# Reading a minibinder interface on Eikenella corrodens RodA

The target is rod shape-determining protein RodA from Eikenella corrodens, possibly just one domain of it, and the binder is an 86-residue minibinder. Every structure and every effect on binding described here comes from computation, not from experiment.

Target sequence: MLIQEHQPTSACHIDHYQPGQIEIDGHTYRQAVLLDGGGGVQTVNLHSAAELQAADLALAAASRPEVILIGTGERQQFLHPRIAAAASGIGVECMHTAAAVRTYLLLQSEGRRIWAWLWP

Starting design: GSKEEEFKKEMEKIKKVVESVEGLKFEEVAPGLKIIFYREFDIAQVFFSEENPYKYDYRQEIILGAYVYYDKNDNVVRIKYNDFFQ

Folding the sequences together gives this model.
Amino acid sequence: MLIQEHQPTSACHIDHYQPGQIEIDGHTYRQAVLLDGGGGVQTVNLHSAAELQAADLALAAASRPEVILIGTGERQQFLHPRIAAAASGIGVECMHTAAAVRTYLLLQSEGRRIWAWLWP
Amino acid sequence: GSKEEEFKKEMEKIKKVVESVEGLKFEEVAPGLKIIFYREFDIAQVFFSEENPYKYDYRQEIILGAYVYYDKNDNVVRIKYNDFFQ
Repeated sequence: MLIQEHQPTSACHIDHYQPGQIEIDGHTYRQAVLLDGGGGVQTVNLHSAAELQAADLALAAASRPEVILIGTGERQQFLHPRIAAAASGIGVECMHTAAAVRTYLLLQSEGRRIWAWLWP
Repeated sequence: GSKEEEFKKEMEKIKKVVESVEGLKFEEVAPGLKIIFYREFDIAQVFFSEENPYKYDYRQEIILGAYVYYDKNDNVVRIKYNDFFQ
């Protein structure tokens, strides 16, 4: 059994989350956002994670992230297994957004490339 | 000291979730576990393999408030504890 204490690194892009809003690089978002692993932030016109389609997951997987992360808003929602399967070969993690933000920061601190959809 | 007591509580919390997963005994799997404490994020993770564990995240469930991740064969590959250091 190996036990490690994680050592903090720099580069935190998500500044704050509360239900209904996400602050990223000093900007406030009150709708879903996509963080595509390239440092950019895009707004997303889907009202909930339930609207994600297989094609969306396939497009995310084509960019070759290490993780596809989905923050489903204030409440936990589950992605249909058929939709998640469209991201063949890349792990899909789905959780409520407060947990997803902390997971994003954790993965970012490990130097991992992340494709993230976050609903406020 | 209090650090020793705190560590014992942390390990008991991890053990409790591991033993709640069907077919697992903590003492049988413990030698192969990697545990990382992310104190700044209030997260602890348990990895059951040295390979990139996020690659094998096929299915997830919540057990005792922790996220448990499985590969395609229903082998547990990772446990993530949110709000761990309360």

In the starting model, the binder's first strand pairs with the target's N-terminal strand, through backbone hydrogen bonds running from target L2 to H6. Binder Y38, F41 and I43 rest against the target helix that carries R102 and L106. Further binder strands face target E93, C94 and M95, while a loop reaches toward target V67 and R112.

Each mutant makes one substitution in the binder and is compared with the current lead, the best design up to that point.

## 1. Y54D

Binder Y54, in a loop, packs against target V67, L107 and R112 and shares a backbone hydrogen bond with G91. Is Y54D expected to enhance or reduce affinity?

Result: It is expected to reduce affinity. The mutant cannot be placed on the target with confidence, so its contacts are unknown. A short, charged aspartate is probably a poor replacement for a ring covering a partly hydrophobic patch.

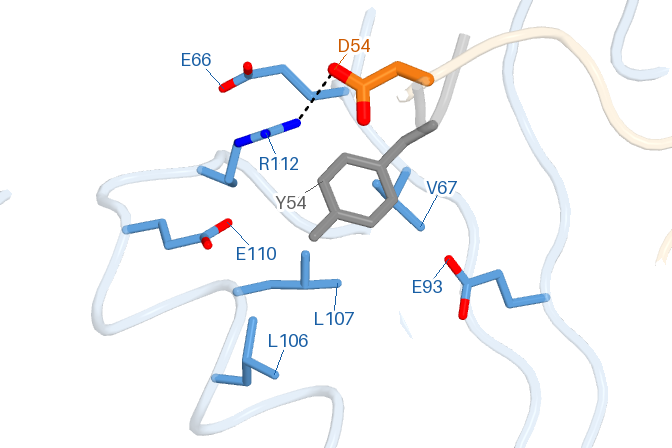
Y54D near target V67, L107 and R112, with the old side chain in gray, the new one in orange and target residues in blue. Here and below, any dashes link polar atoms that lie close in one sampled model; the text counts only contacts that most of the models share.

## 2. D83Y

Binder D83, in a loop near the C-terminus, forms a salt bridge with target R102. Does the model have D83Y weakening or strengthening the association?

Result: It weakens the predicted association, and no reliable pose emerges. Tyrosine has no negative charge to offer the arginine, which is a likely cause.

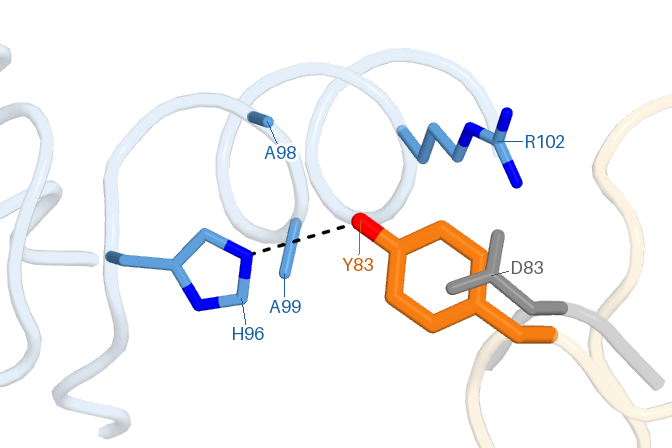
D83Y with target H96, A98, A99 and R102.

## 3. F41E

Binder loop residue F41 lies against L105 and L106 on the target helix. What is the predicted binding outcome of F41E?

Result: A reduction in predicted binding. The modelled placement is too uncertain to show contacts. Trading a ring for a charge beside leucines could cost hydrophobic packing, though that is a tentative reading.

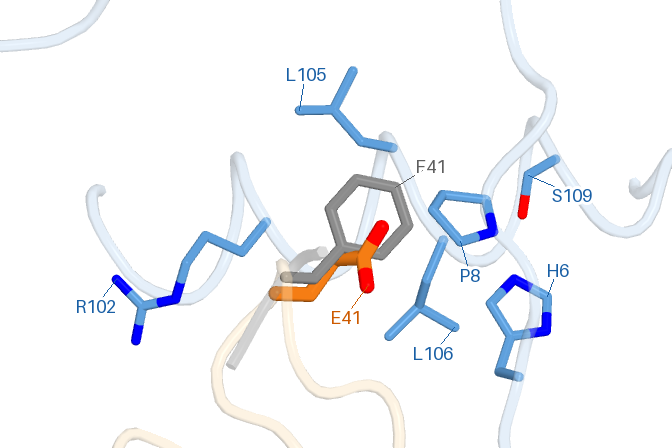
F41E beside target R102, L105 and L106.

## 4. L33Y

Binder L33, in the loop just before the first strand, makes a backbone hydrogen bond with target L2. Should L33Y be considered a predicted gain-of-binding variant?

Result: Yes, the predicted gain is large, and L33Y becomes the current lead. Y33 keeps the same backbone bond. Elsewhere, binder I62 now packs on target Q76 and binder N82 gains a backbone hydrogen bond to target R102, while binder Y38 loses its hydrogen bond to target E110. The local contacts do not explain the gain; the ring may help settle the binder's overall seating.

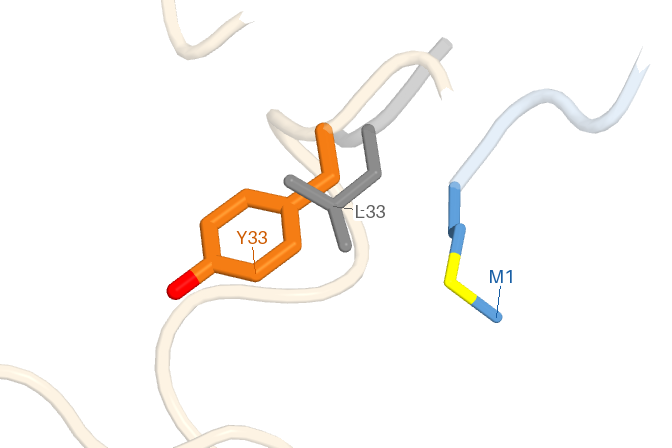
L33Y next to target M1.

## 5. F41H

In the current lead, binder F41 packs on target L105 and L106 and makes a backbone hydrogen bond to R102. Is modelled binding preserved in F41H?

Result: No, predicted binding is greatly reduced. H41 retains all of those contacts, and binder Y38 even regains its bond to target E110. Histidine is more polar than phenylalanine, but the contacts offer no clear explanation for so large a drop.

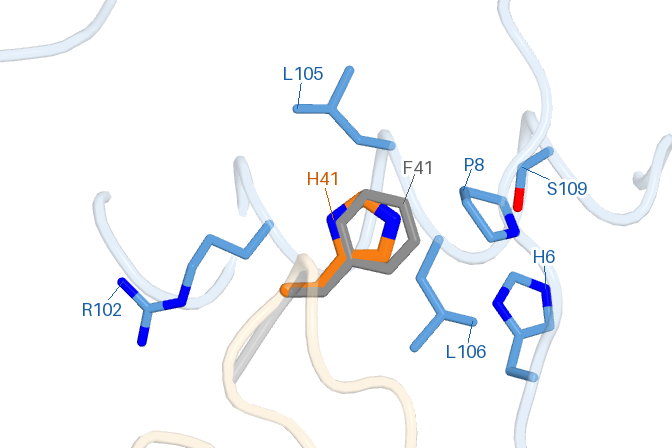
F41H beside target R102, L105 and L106.

## 6. R78H

Binder R78, on the fifth strand, forms a salt bridge with target E93. Up, down or flat: where does predicted binding go after R78H?

Result: Predicted binding goes down. H78 manages only a hydrogen bond to target E93. Binder Y54 now packs on that glutamate and the Y38 bond to target E110 reappears, but binder N82 lets go of target R102. A shorter, mostly neutral histidine probably cannot match arginine's charge pairing.

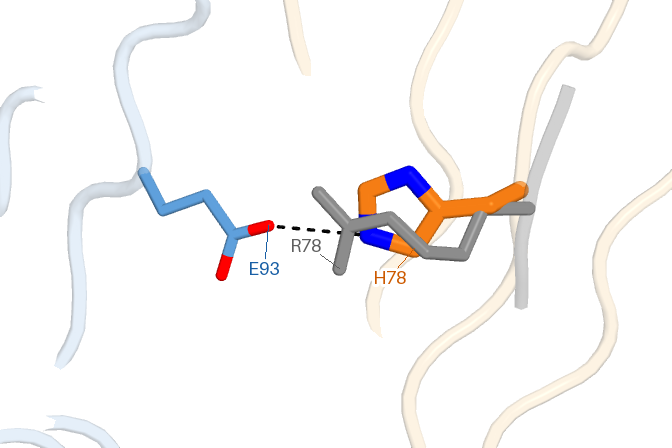
R78H facing target E93.

## 7. E40Y

Binder E40, in the loop after the first strand, rests against target P8. Is E40Y expected to raise or lower affinity?

Result: It is expected to lower affinity sharply. Aromatic rings often stack well on proline, yet this mutant yields no trustworthy pose. The extra bulk or the missing charge might be responsible, but there are no contacts to decide between them.

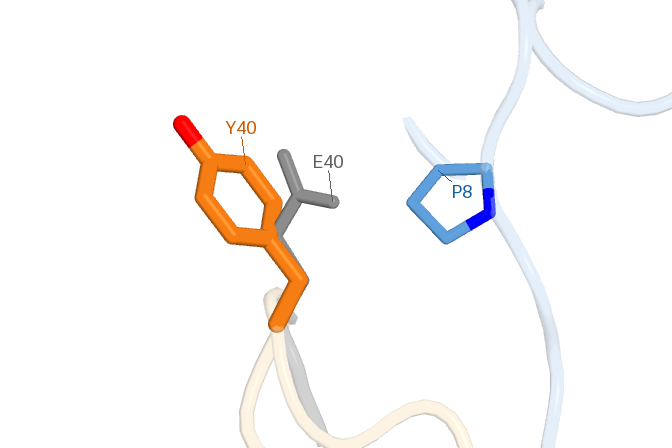
E40Y near target P8, with the mutant laid onto the earlier design's pose.

## 8. Q60R

Binder Q60, on the third strand, packs on target C94 and hydrogen bonds to its backbone. Does Q60R weaken or strengthen the computed association?

Result: It greatly weakens the computed association. R60 only grazes target Q76, F78 and C94. Binder I62 also loses its packing on target Q76, although binder Y38 recovers its bond to target E110. Glutamine's amide seems to have the right reach and geometry for the target backbone, which the longer arginine fails to reproduce.

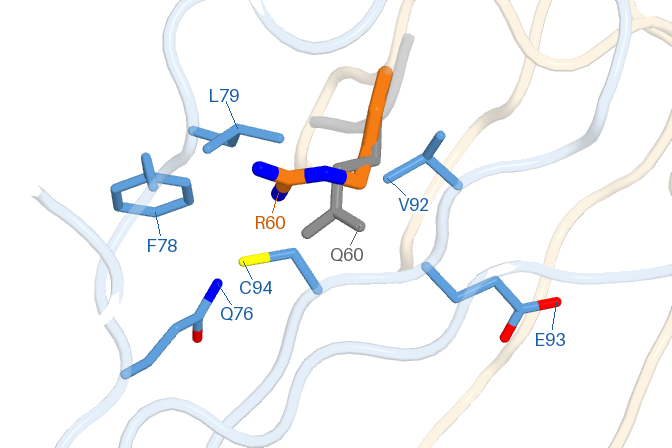
Q60R among target Q76, F78, E93 and C94.

## 9. N52D

Binder loop residue N52 makes only glancing contact with target R112. What binding outcome is predicted for N52D?

Result: An improvement in predicted binding, so N52D joins L33Y in the current lead. D52 forms a salt bridge with target R112 while sitting close to the like-charged target E66. Aspartate adds a charge with almost no change in shape, and the attraction apparently outweighs the repulsion.

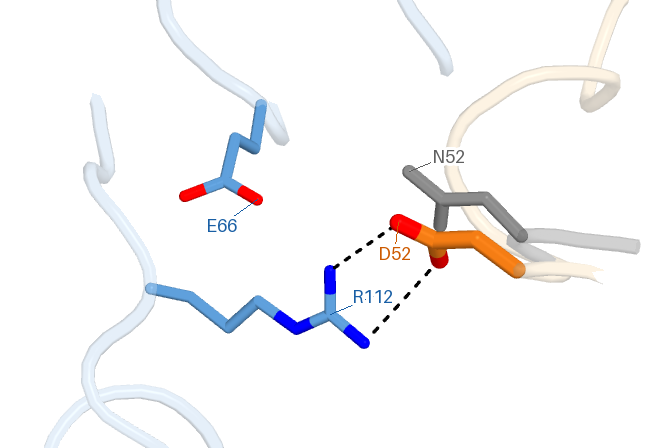
N52D with target E66 and R112.

## 10. F41E

Binder F41 still packs on target L105 and L106, with a backbone hydrogen bond to R102. Made in the L33Y+N52D lead, does F41E count as a predicted gain-of-binding variant?

Result: No, it is about neutral for predicted binding, and the lead is unchanged. E41 keeps the backbone bond and packs on target R102 and L106. Binder I35, D57 and Q60 gain contacts with target I3, G89 and E93 respectively, while binder K80 loses a salt bridge to target E93.

The same substitution hurt the starting design, so its effect depends on the background. Glutamate may be tolerable beside the positive target R102 once the rest of the interface is better seated.

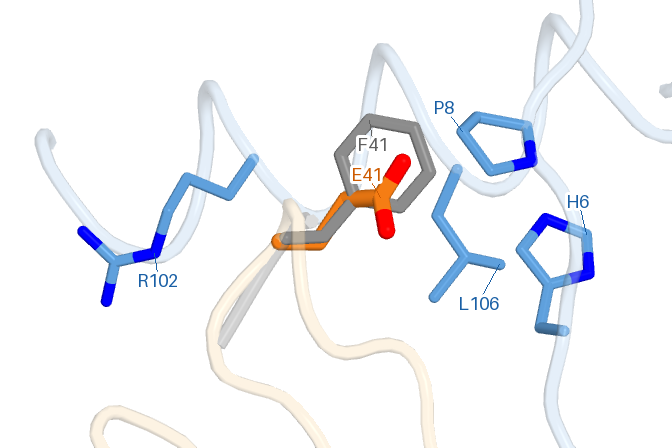
F41E beside target R102 and L106, with the old binder laid onto the new pose.

## 11. Y54K

The ring of binder Y54 lies against target V67, L107 and R112. Is predicted binding maintained in Y54K?

Result: No, predicted binding falls steeply. K54 still touches target V67, but loses L107 and brings a positive charge close to R112. Binder D52 is no longer near target E66, which does not rescue the mutant. Since aspartate also fared poorly, this site seems to prefer a broad, uncharged side chain to a charge of either sign.

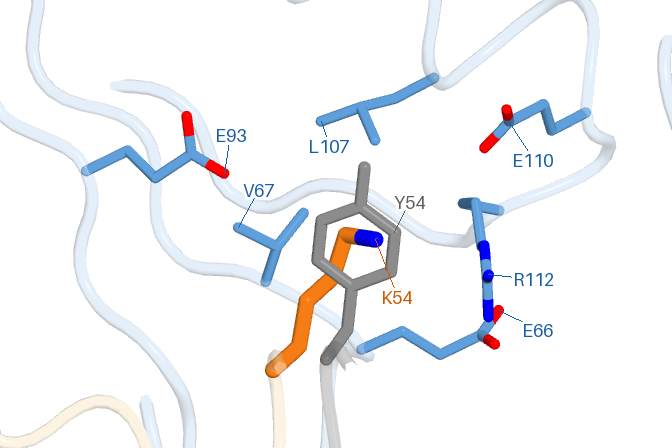
Y54K near target V67, L107 and R112.

## 12. D83L

Binder D83 now hydrogen bonds to target H96 as well as pairing with R102. After D83L, is computed binding up, down or flat?

Result: Computed binding is far down. L83 has no stable contact with the target. Binder F41, Y67 and K80 also lose contacts with target R102, Q76 and T103 respectively, and new ones from binder F41 to target S109 and binder Y69 to target E93 do not compensate. Leucine is close to aspartate in size, so the missing carboxylate is the likely problem.

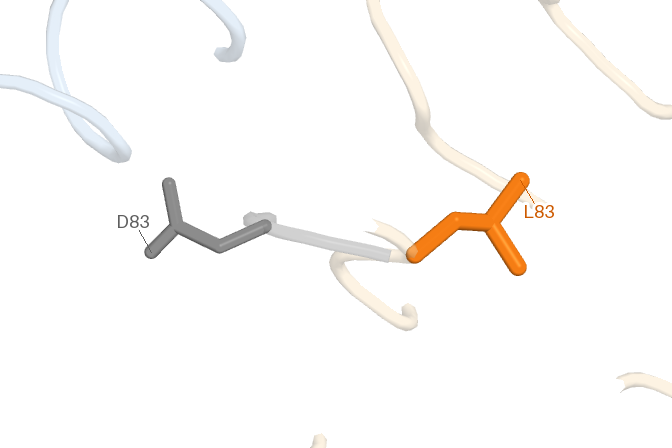
D83L with the old binder laid onto the new pose and no target residue near enough to draw.

## 13. D52W

Binder D52 forms a salt bridge with target R112 and lies near target E66. Is D52W expected to be affinity-enhancing or affinity-reducing?

Result: It is expected to be strongly reducing. W52 packs on target R112, while binder Y54 leaves that arginine and makes contacts with target G91 and E93. Tryptophan can stack on arginine, but here it gives up the salt bridge and seems to crowd its neighbour aside.

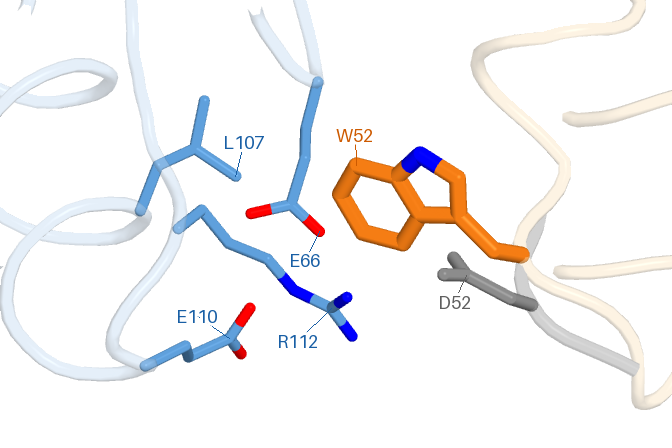
D52W with target E66, L107, E110 and R112.

## 14. Y69N

Binder Y69, on the fourth strand, packs against target E93. Is Y69N predicted to loosen or tighten the association?

Result: It loosens the predicted association. N69 makes no lasting target contact. Binder Q60 loses its hydrogen bond to target C94, and binder I62 and Y67 stop packing on target Q76, although binder F7 and I35 gain packing on target I3. The large ring may support this whole part of the interface.

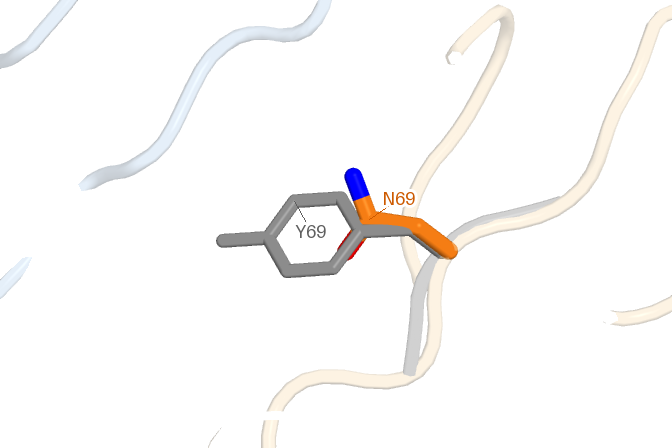
Y69N with the old binder laid onto the new pose and no target residue within drawing range.

## 15. Y67V

Binder Y67, also on the fourth strand, hydrogen bonds to target Q76 and packs on Q76 and M95. What is the modelled binding outcome of Y67V?

Result: A reduction in modelled binding. V67 of the binder has no consistent target contact, and the binder also loses the Q60 bond to target C94 and the I62 packing on target Q76. Valine suits a strand, but it probably lacks the reach needed here, and it has no hydroxyl to offer.

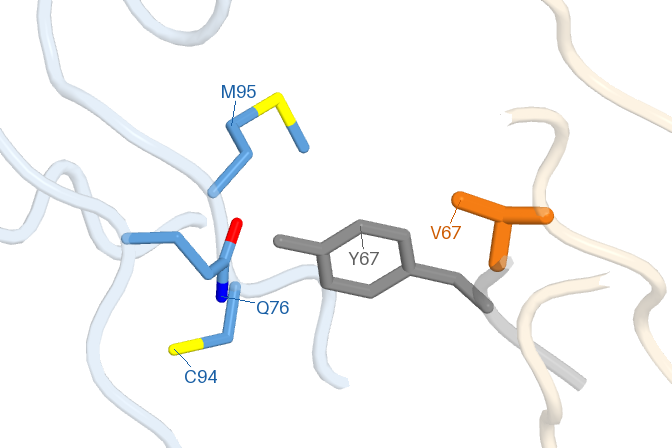
Y67V facing target Q76, C94 and M95.

## 16. Y69D

Binder Y69 rests its ring on target E93 in the current lead. Should Y69D be considered a gain-of-binding variant in the model?

Result: No, it loses a great deal of predicted binding. D69 makes no steady contact, and again binder Q60 loses its bond to target C94 and binder I62 leaves target Q76. Binder I43 also comes off target R102. Gains at target I3 and a bond from binder Y67 to the target C94 backbone do not make up for this. Aspartate may fare worse than asparagine because it adds a negative charge near target E93.

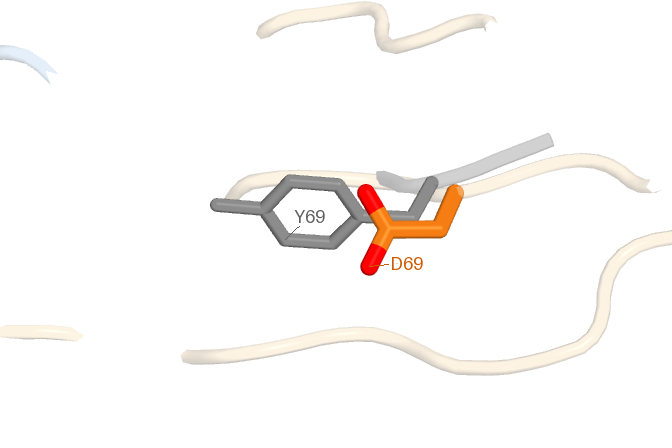
Y69D with the old binder laid onto the new pose and no target residue close enough to show.

## 17. E50D

Binder E50 sits in a loop and has no persistent contact with the target. Is predicted binding preserved in E50D?

Result: Predicted binding is preserved and improved, and E50D is carried into the current lead. D50 has no persistent contact either. Binder D57 gains a hydrogen bond to the backbone of target G89 and binder Y69 gains one to target E93, while binder K80 loses its salt bridge to that glutamate. The effect looks indirect, perhaps through the shape of the loop that also carries binder D52 and Y54.

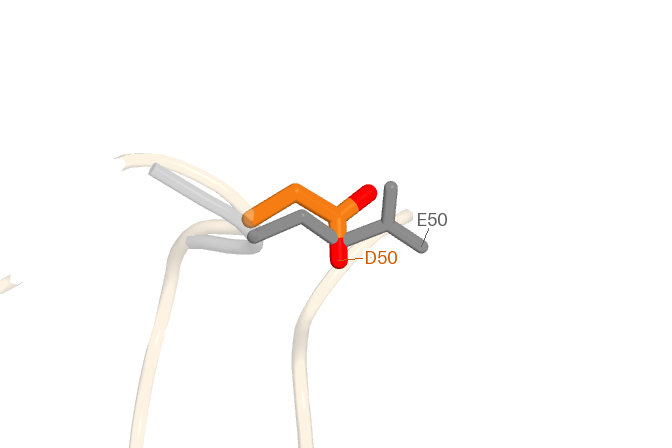
E50D with the old binder laid onto the new pose and no target residue near enough to appear.

## 18. D83V

Binder D83 retains its hydrogen bond to target H96 and its salt bridge with R102. Up, down or flat: what is predicted for binding after D83V?

Result: Predicted binding is sharply down. V83 holds no stable target contact. Binder F41 and D42 lose contacts with target R102, and binder Y67 stops packing on target Q76. New contacts with target E5, H96 and S109 do not offset this. As with tyrosine and leucine, removing the negative charge beside target R102 is the probable cause.

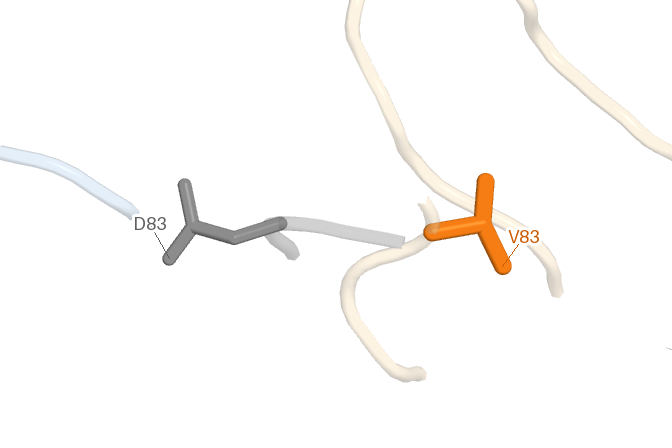
D83V with the old binder laid onto the new pose and no target residue close enough to draw.

## The best design

The best design is L33Y+E50D+N52D. Its predicted binding is far better than that of the start, and its interface is modelled with confidence.

Final sequence: GSKEEEFKKEMEKIKKVVESVEGLKFEEVAPGYKIIFYREFDIAQVFFSDEDPYKYDYRQEIILGAYVYYDKNDNVVRIKYNDFFQ

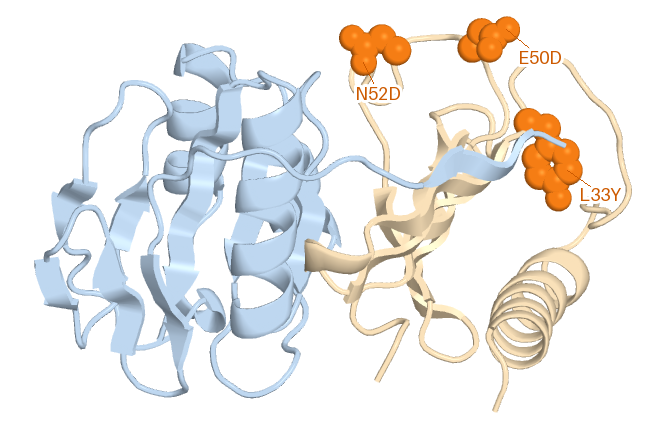
The final complex, with the target in pale blue, the binder in pale orange and side chains that differ from the start as orange spheres.

## What this target wants from a binder

The predictions favor a binder that pairs with the target's N-terminal strand through positions 33, 35 and 37. Tyrosine does much better than leucine at 33, and in the final model it also packs on target M1.

They favor complementary charges: aspartate at binder 83 for target R102 and H96, aspartate at 52 for target R112, and arginine at 78 for target E93. Binder Q60 suits the backbone of target C94. Tyrosines are preferred at binder 54, against target V67, L107 and R112; at 67, against target Q76 and M95; and at 69, against target E93. Phenylalanine is the safest choice tried at binder 41, beside target L105 and L106, where histidine does badly and glutamate is tolerated in only one of two backgrounds. Away from direct contact, aspartate is favored over glutamate at binder 50.

The predictions disfavor uncharged replacements at binder 83, charges at 54, small side chains at 67 and 69, histidine at 78, and the bulkier tyrosine at 40, tryptophan at 52 and arginine at 60. They also caution against judging by any single contact: the bond from binder Y38 to target E110 disappears in a much improved design and returns in several poorer ones.